Researcher: The target is COMM domain-containing protein 5 from Ditrysia, possibly just one domain of it: MSQQLELLTENPTQWTPVSLLTPEIQKKEIKPFVILALKELEGNPDSRTSSLMNTDKFSAVREIVRHFARLRSATKEPWGQEDVQTFLEGLRFSPDCVTEFTTLLCTEKMYENIPLHLRVKPGLVSLQWKIDISLSQSTIAAEKPSPQRSKEIMHRDTYIILTLQLTDGRTLMYRLSIHKFHELRFTIASALKSIIVLERRKCMKKE

The starting minibinder is: DDDDDDLEELYDAFDDFLNNDSEDSREKFLKKLKKILEGGSKSVRKVLKIFLIGMDIILSALDFDDPNSSVTVPFADFGN

Modelled complex:
């Protein structure tokens, strides 16, 4: 098994759902789906892509195109035709589809406009914290003891929004309860404290 | 050693921790974080200190009951 094929098949169970769909895909559908998936990957999604996002056939081709594009940066050599054919045959494509798809995936021009974030290590560009207040109805506690706890009032539910901007262009957003925020803070602080303690021990003992 | 796989595993563990309320997810995140820090990564240590600074600012804003506060902490180039 070549290095390229090993890289492509590193996680074979990932492809089980895809292989159920691929026998239904016709050769004539391959090139249009690849072009649309590439436009999406290049940051210029076609309006037809959103209408196709709910189709199983397009999703299968899209996942394959993204897989090859992401891994292209992990190899210095172009994708080999035999390795690509073997991978696609393992996914149960018809022979006509394998030939058409292999030709496209082995074309280096396909990868020329791959965004820089697919070629760089994941990293962090920026971090944003935001306090978010949600209004909701709740029962009013009466000033006097009373059974009117069923009264509705506007209530504030406080959350903290964490936004991460990554070097690959991804933006990750998390909506944290105050409890989860404190757990995260404690966990980070604990990790830093443990490393500082280890460094002090090494410095004091090894000299 | 190649740090690319370690950083991606860290992001996966971080995502799991923030989306789940299990002690297992927190423990896995802490483990991955310590592994990278024990390897001497100055960039990850800097990121974590900036996280704590931003969190302290948010805690101060919560104490002053300022519900529309936001804090943006730009990172200088990490890993350098």

Modeller: All structures and binding effects here are inferred by computation, not observed.

Researcher: What happens with D4N, Y11F and F14Y in the binder's first helix?

Modeller: The variant is predicted to bind far worse, with no reliable pose. D4 has no stable contact to lose, and Y11 rests on target P122. F14 sits among target L162, L164, Y174 and L184, where burying a hydroxyl could be costly, though no mutation is isolated.

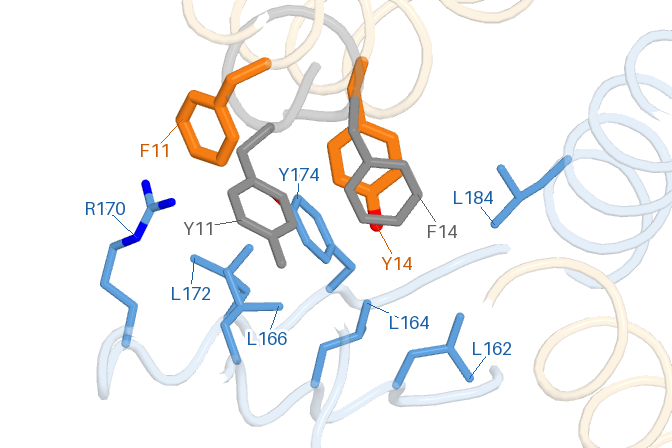
F14Y and Y11F near target L162, L164, Y174 and L184, with old side chains gray, new ones orange and target residues blue. Throughout, dashed lines are the polar contacts of just the one model drawn; some don't hold up in repeat predictions, and the text doesn't count them.

Researcher: And Y11F with E38K and L59D?

Modeller: These are predicted to be neutral, so the starting design remains the incumbent. F11 moves from target P122 to G123 and L166, and K38 still lies against target I195 and L198. In the third helix, D59 trades leucine's packing for a salt bridge to target R185, perhaps an even exchange.

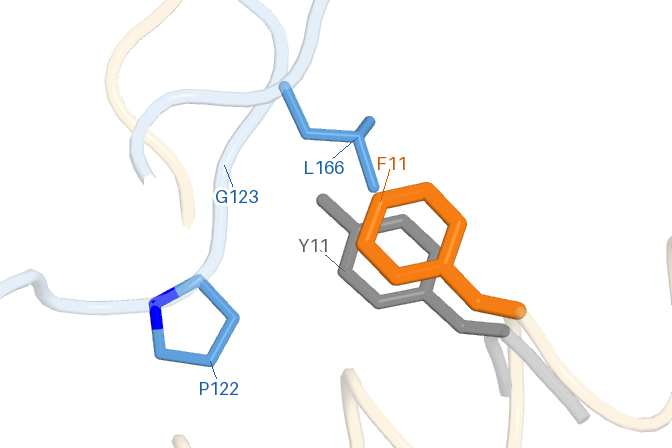
Y11F beside target P122, G123 and L166.

Researcher: What about Y11F, F14L and D21E?

Modeller: The combination is predicted to be harmless, with no gain. L14 only grazes target L164 and L184, while E21 keeps the loop's salt bridge to target K180 but approaches the like-charged E183. Position 14 apparently tolerates a smaller hydrophobe, which adds to the suspicion about tyrosine's hydroxyl.

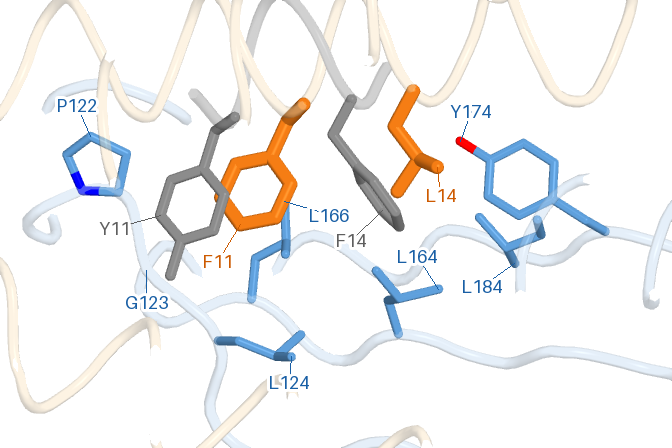
Y11F and F14L near target P122, L164, L166 and L184.

Researcher: How do D4E, L37N and L48I fare?

Modeller: They are expected to hurt, and the pose shifts. E4 gains a salt bridge to target R70. In the second helix, N37 hydrogen-bonds to target A191's backbone but puts a polar amide against L192 and I195, while I48 loses target I188. Poorer hydrophobic packing may outweigh the new bonds.

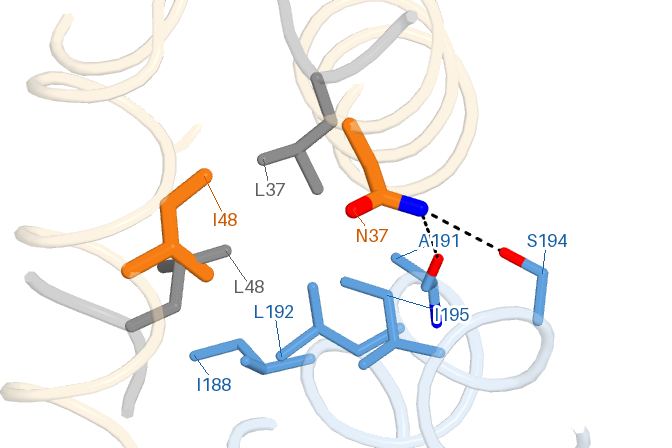
L37N and L48I facing target I188, A191, L192 and I195.

Researcher: Suppose we take D21S, F29G and F51R.

Modeller: That variant is much less likely to bind, by the model, and has no dependable placement. Serine cannot keep the salt bridge to target K180, and glycine removes the ring covering target L184 and T187. Arginine brings charge to where F51 meets target L127, W129, L162 and I188. Any of these could be responsible.

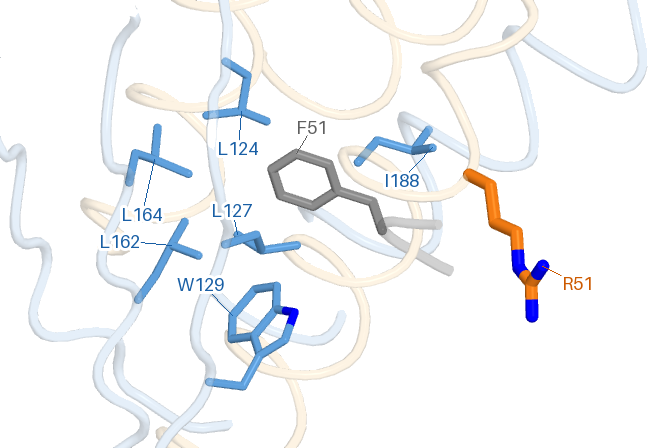
F51R among target L127, W129, L162 and I188.

Researcher: What do L33F, S69V and V73I do?

Modeller: Together they are predicted to be deleterious. F33 meets target I188 and A191 just as leucine does. On the binder's strand, V69 loses a faint touch on target I131, and I73 brushes W129 instead of L127. Binder L48 also loses target I188, possibly through crowding, but the contacts give no clear explanation.

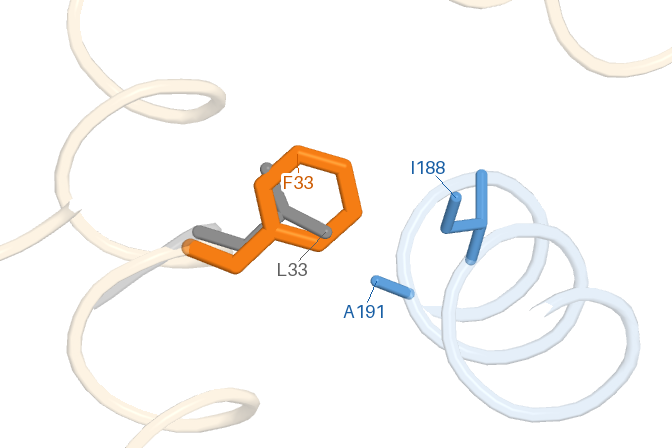
L33F against target I188 and A191.

Researcher: How about Y11E, F17L and V47F?

Modeller: A much worse binder is predicted, without a trustworthy pose. Glutamate replaces the ring on target P122, and leucine replaces the one spanning target K180, E183 and L184. Position 47, which only skims target L124, gains bulk. Losing either ring might matter.

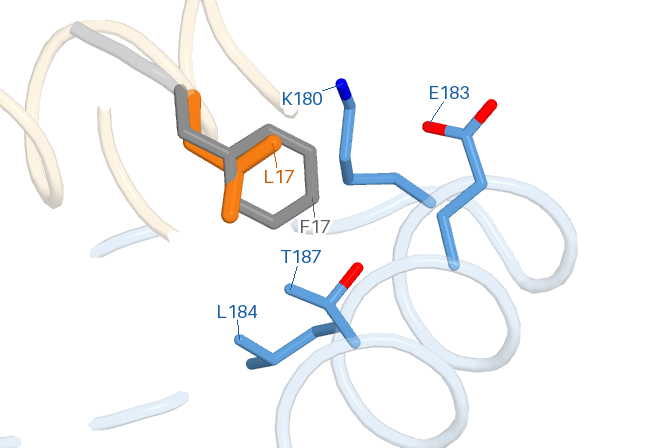
F17L near target K180, E183 and L184.

Researcher: And E8K, L37K and V47A?

Modeller: This variant is predicted to bind worse, in a shifted pose. K8 loses light contacts with target P122 and R170, and A47 loses target L124. K37 keeps only I195 of leucine's three target partners. Both polar replacements at 37 accompany setbacks, suggesting that it needs a hydrophobe.

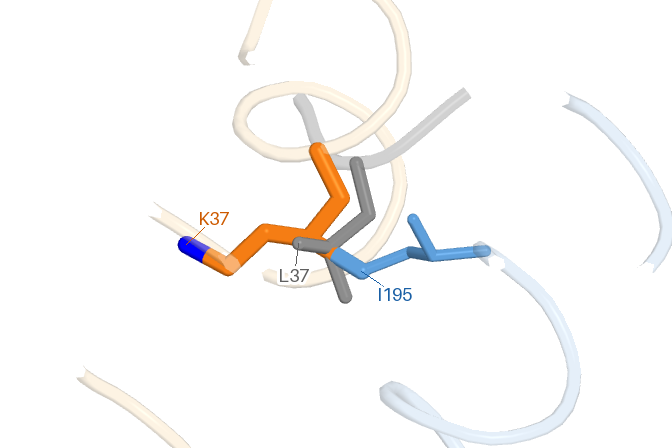
L37K beside target I195.

Researcher: What comes of Y11S, D21E and L30R?

Modeller: They are predicted to be very harmful, leaving the pose uncertain. D21E is tolerated in an earlier variant, so suspicion falls on the others. Serine strips away the ring on target P122, and arginine puts a long, charged chain where L30 fits against target T187 and A191.

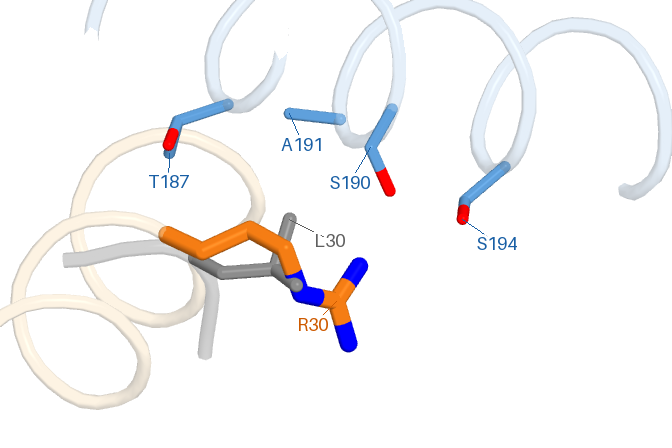
L30R near target T187, S190, A191 and S194.

Researcher: What if Y11F comes with F17D and V47K?

Modeller: Binding is predicted to be far worse. The binder shifts, and neither F11 nor K47 holds a target contact. D17 forms a salt bridge with target K180, but sits near the negative E183 and no longer covers L184. The charge pair seems a poor substitute for the ring, though V47K may contribute.

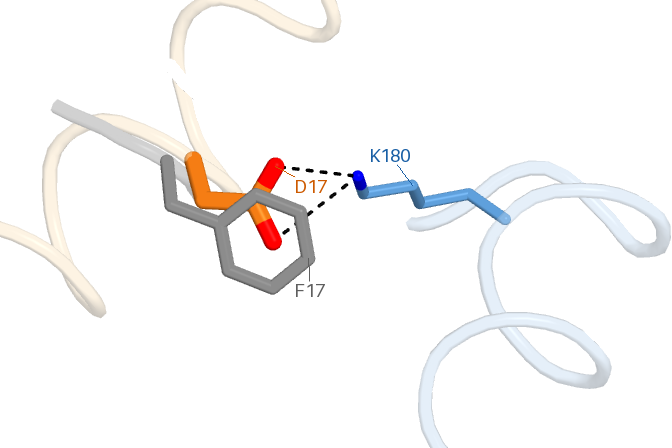
F17D beside target K180.

Researcher: And F17Y, L48F and S70D?

Modeller: The model finds this variant about as likely to bind as the incumbent. Y17 preserves the ring's contacts and adds a hydrogen bond to target E183. F48 retains target I188 and L192, while D70 lets go of target K130. A hydroxyl seems acceptable at 17, perhaps because it has a polar partner.

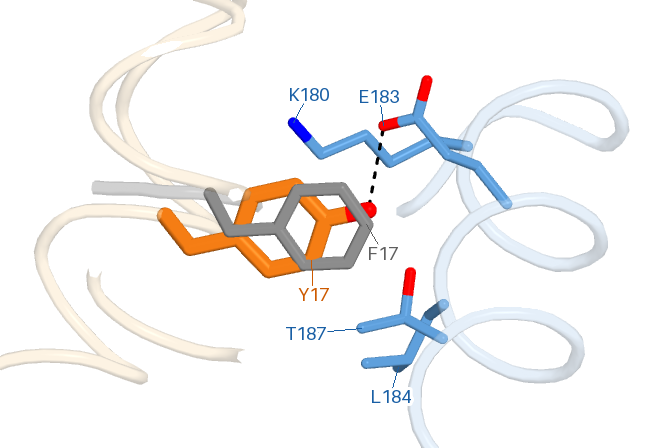
F17Y with target K180, E183, L184 and T187.

Researcher: What about L59Y, A61V and F75L?

Modeller: Their combined effect is predicted to be neutral. Y59 adds a hydrogen bond to target H182, V61 sits more firmly on target I131, and L75, in the binder's tail, extends along target L124 to L127. The extra contacts bring no evident advantage.

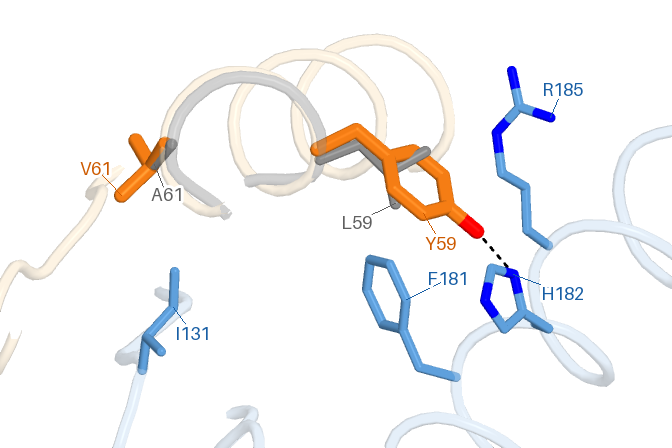
L59Y and A61V near target I131, F181, H182 and R185.

Researcher: How do E38K, G54S and S69K compare?

Modeller: They are expected neither to help nor to hurt, so the start is still the incumbent. K38 keeps target I195 but loses L198, S54 loses a faint contact with target W129, and K69 only brushes target W129, K130 and I131. These positions look peripheral.

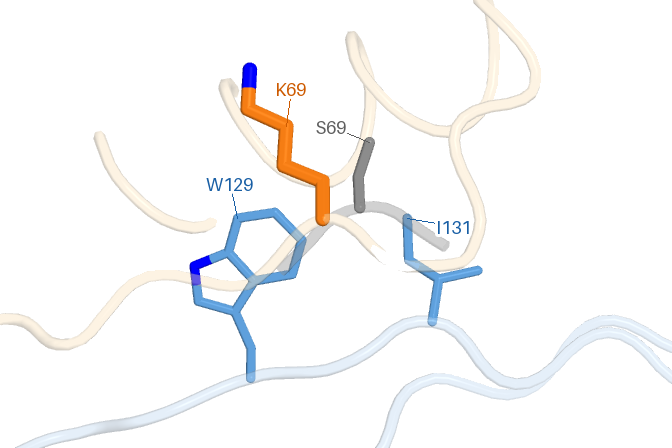
S69K near target W129 and I131.

Researcher: What follows from R26M, D56N and N68G?

Modeller: The variant is predicted to bind better and becomes the incumbent. In the second helix, R26 only grazes target T187, whereas M26 settles against E183 and F186, where a flexible hydrophobe plausibly suits the aromatic ring. N56 holds target R185 by a hydrogen bond instead of a salt bridge, and G68 comes into light contact with target K130 and I131. The credit cannot be divided.

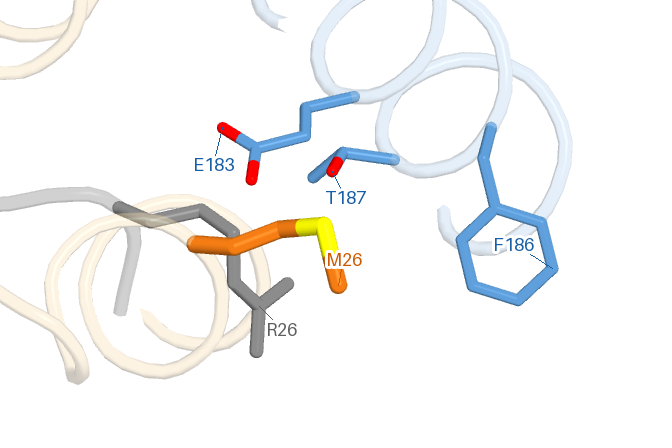
R26M near target E183, F186 and T187.

Researcher: On that background, what do F64N, V71G and F75M do?

Modeller: They are predicted to be beneficial, and all three carry forward into a new incumbent. Position 64 has no lasting target contact either way. G71 exchanges valine's packing on target W129 for a backbone hydrogen bond to it. Where F75 only skims the target, M75 rests on L124 and V125 and bonds to V125's backbone. Closer pairing with the target's strand may explain the gain.

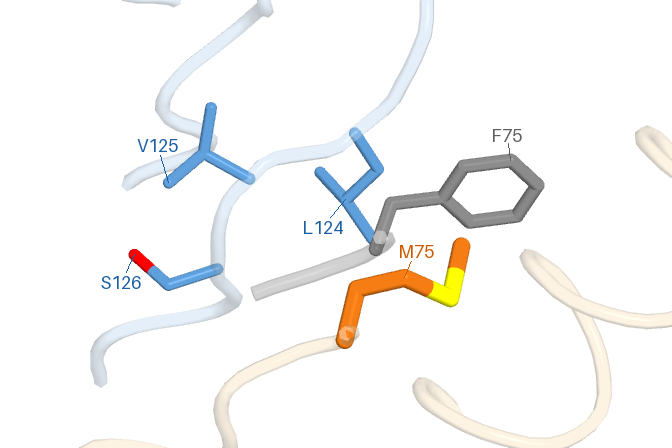
F75M along target L124, V125 and S126.

Researcher: And L7K, F17L and P74L?

Modeller: These are expected to hurt badly. K7 still meets target P122, and L74, like proline, only brushes target V125 and S126. L17, however, loses target E183, L184 and the backbone hydrogen bond to K180. Every variant lacking a ring at 17 is predicted to bind far worse, which implicates that position without isolating it.

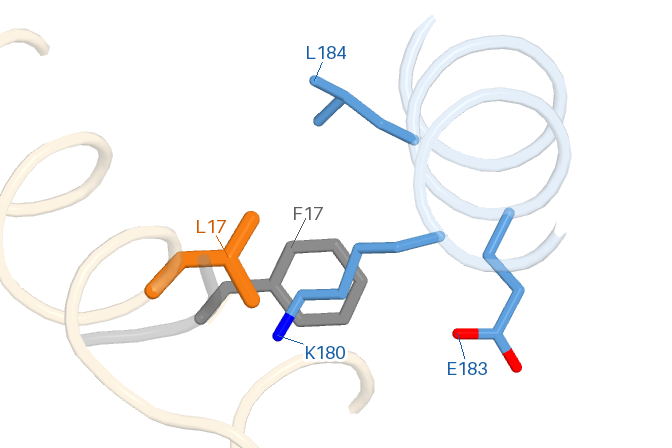
F17L facing target K180, E183 and L184.

Researcher: Which design is best overall?

Modeller: The incumbent carrying R26M, D56N, F64N, N68G, V71G and F75M is predicted to bind far better than the start, with a confidently modelled interface. Its sequence is: DDDDDDLEELYDAFDDFLNNDSEDSMEKFLKKLKKILEGGSKSVRKVLKIFLIGMNIILSALDNDDPGSSGTVPMADFGN

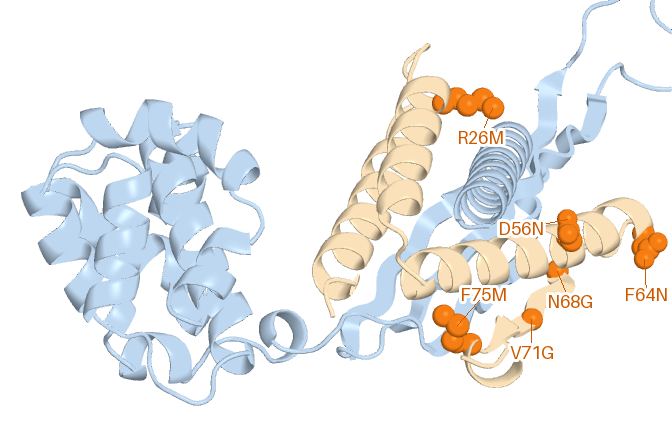
The whole final complex, with the target pale blue, the binder pale orange and side chains that differ from the start as orange spheres.

Researcher: What does this target want from a binder?

Modeller: The predictions favor hydrophobic cover along the target helix from F181 to I195, supplied by binder F29, L30, L33, L37, L48, L52 and M55, with M26 reaching target F186. Binder F51 and I58 link that helix to the target's strands. Phenylalanine or tyrosine suits binder positions 11 and 17, and phenylalanine or leucine suits 14.

Polar contacts border this core: binder E8, D21, R45, N56 and D65 meet target R170, K180, E199, R185 and R156, respectively. The binder's strand and tail form backbone hydrogen bonds with target V125, L127, W129 and I131, in a design with glycine at 68 and 71 and methionine at 75.

Because the mutations come in groups, individual preferences remain inferences. Still, the predictions argue against removing the rings at binder positions 11, 17 and 29, adding a hydroxyl at 14, or placing polar or charged side chains at 30, 37 and 51.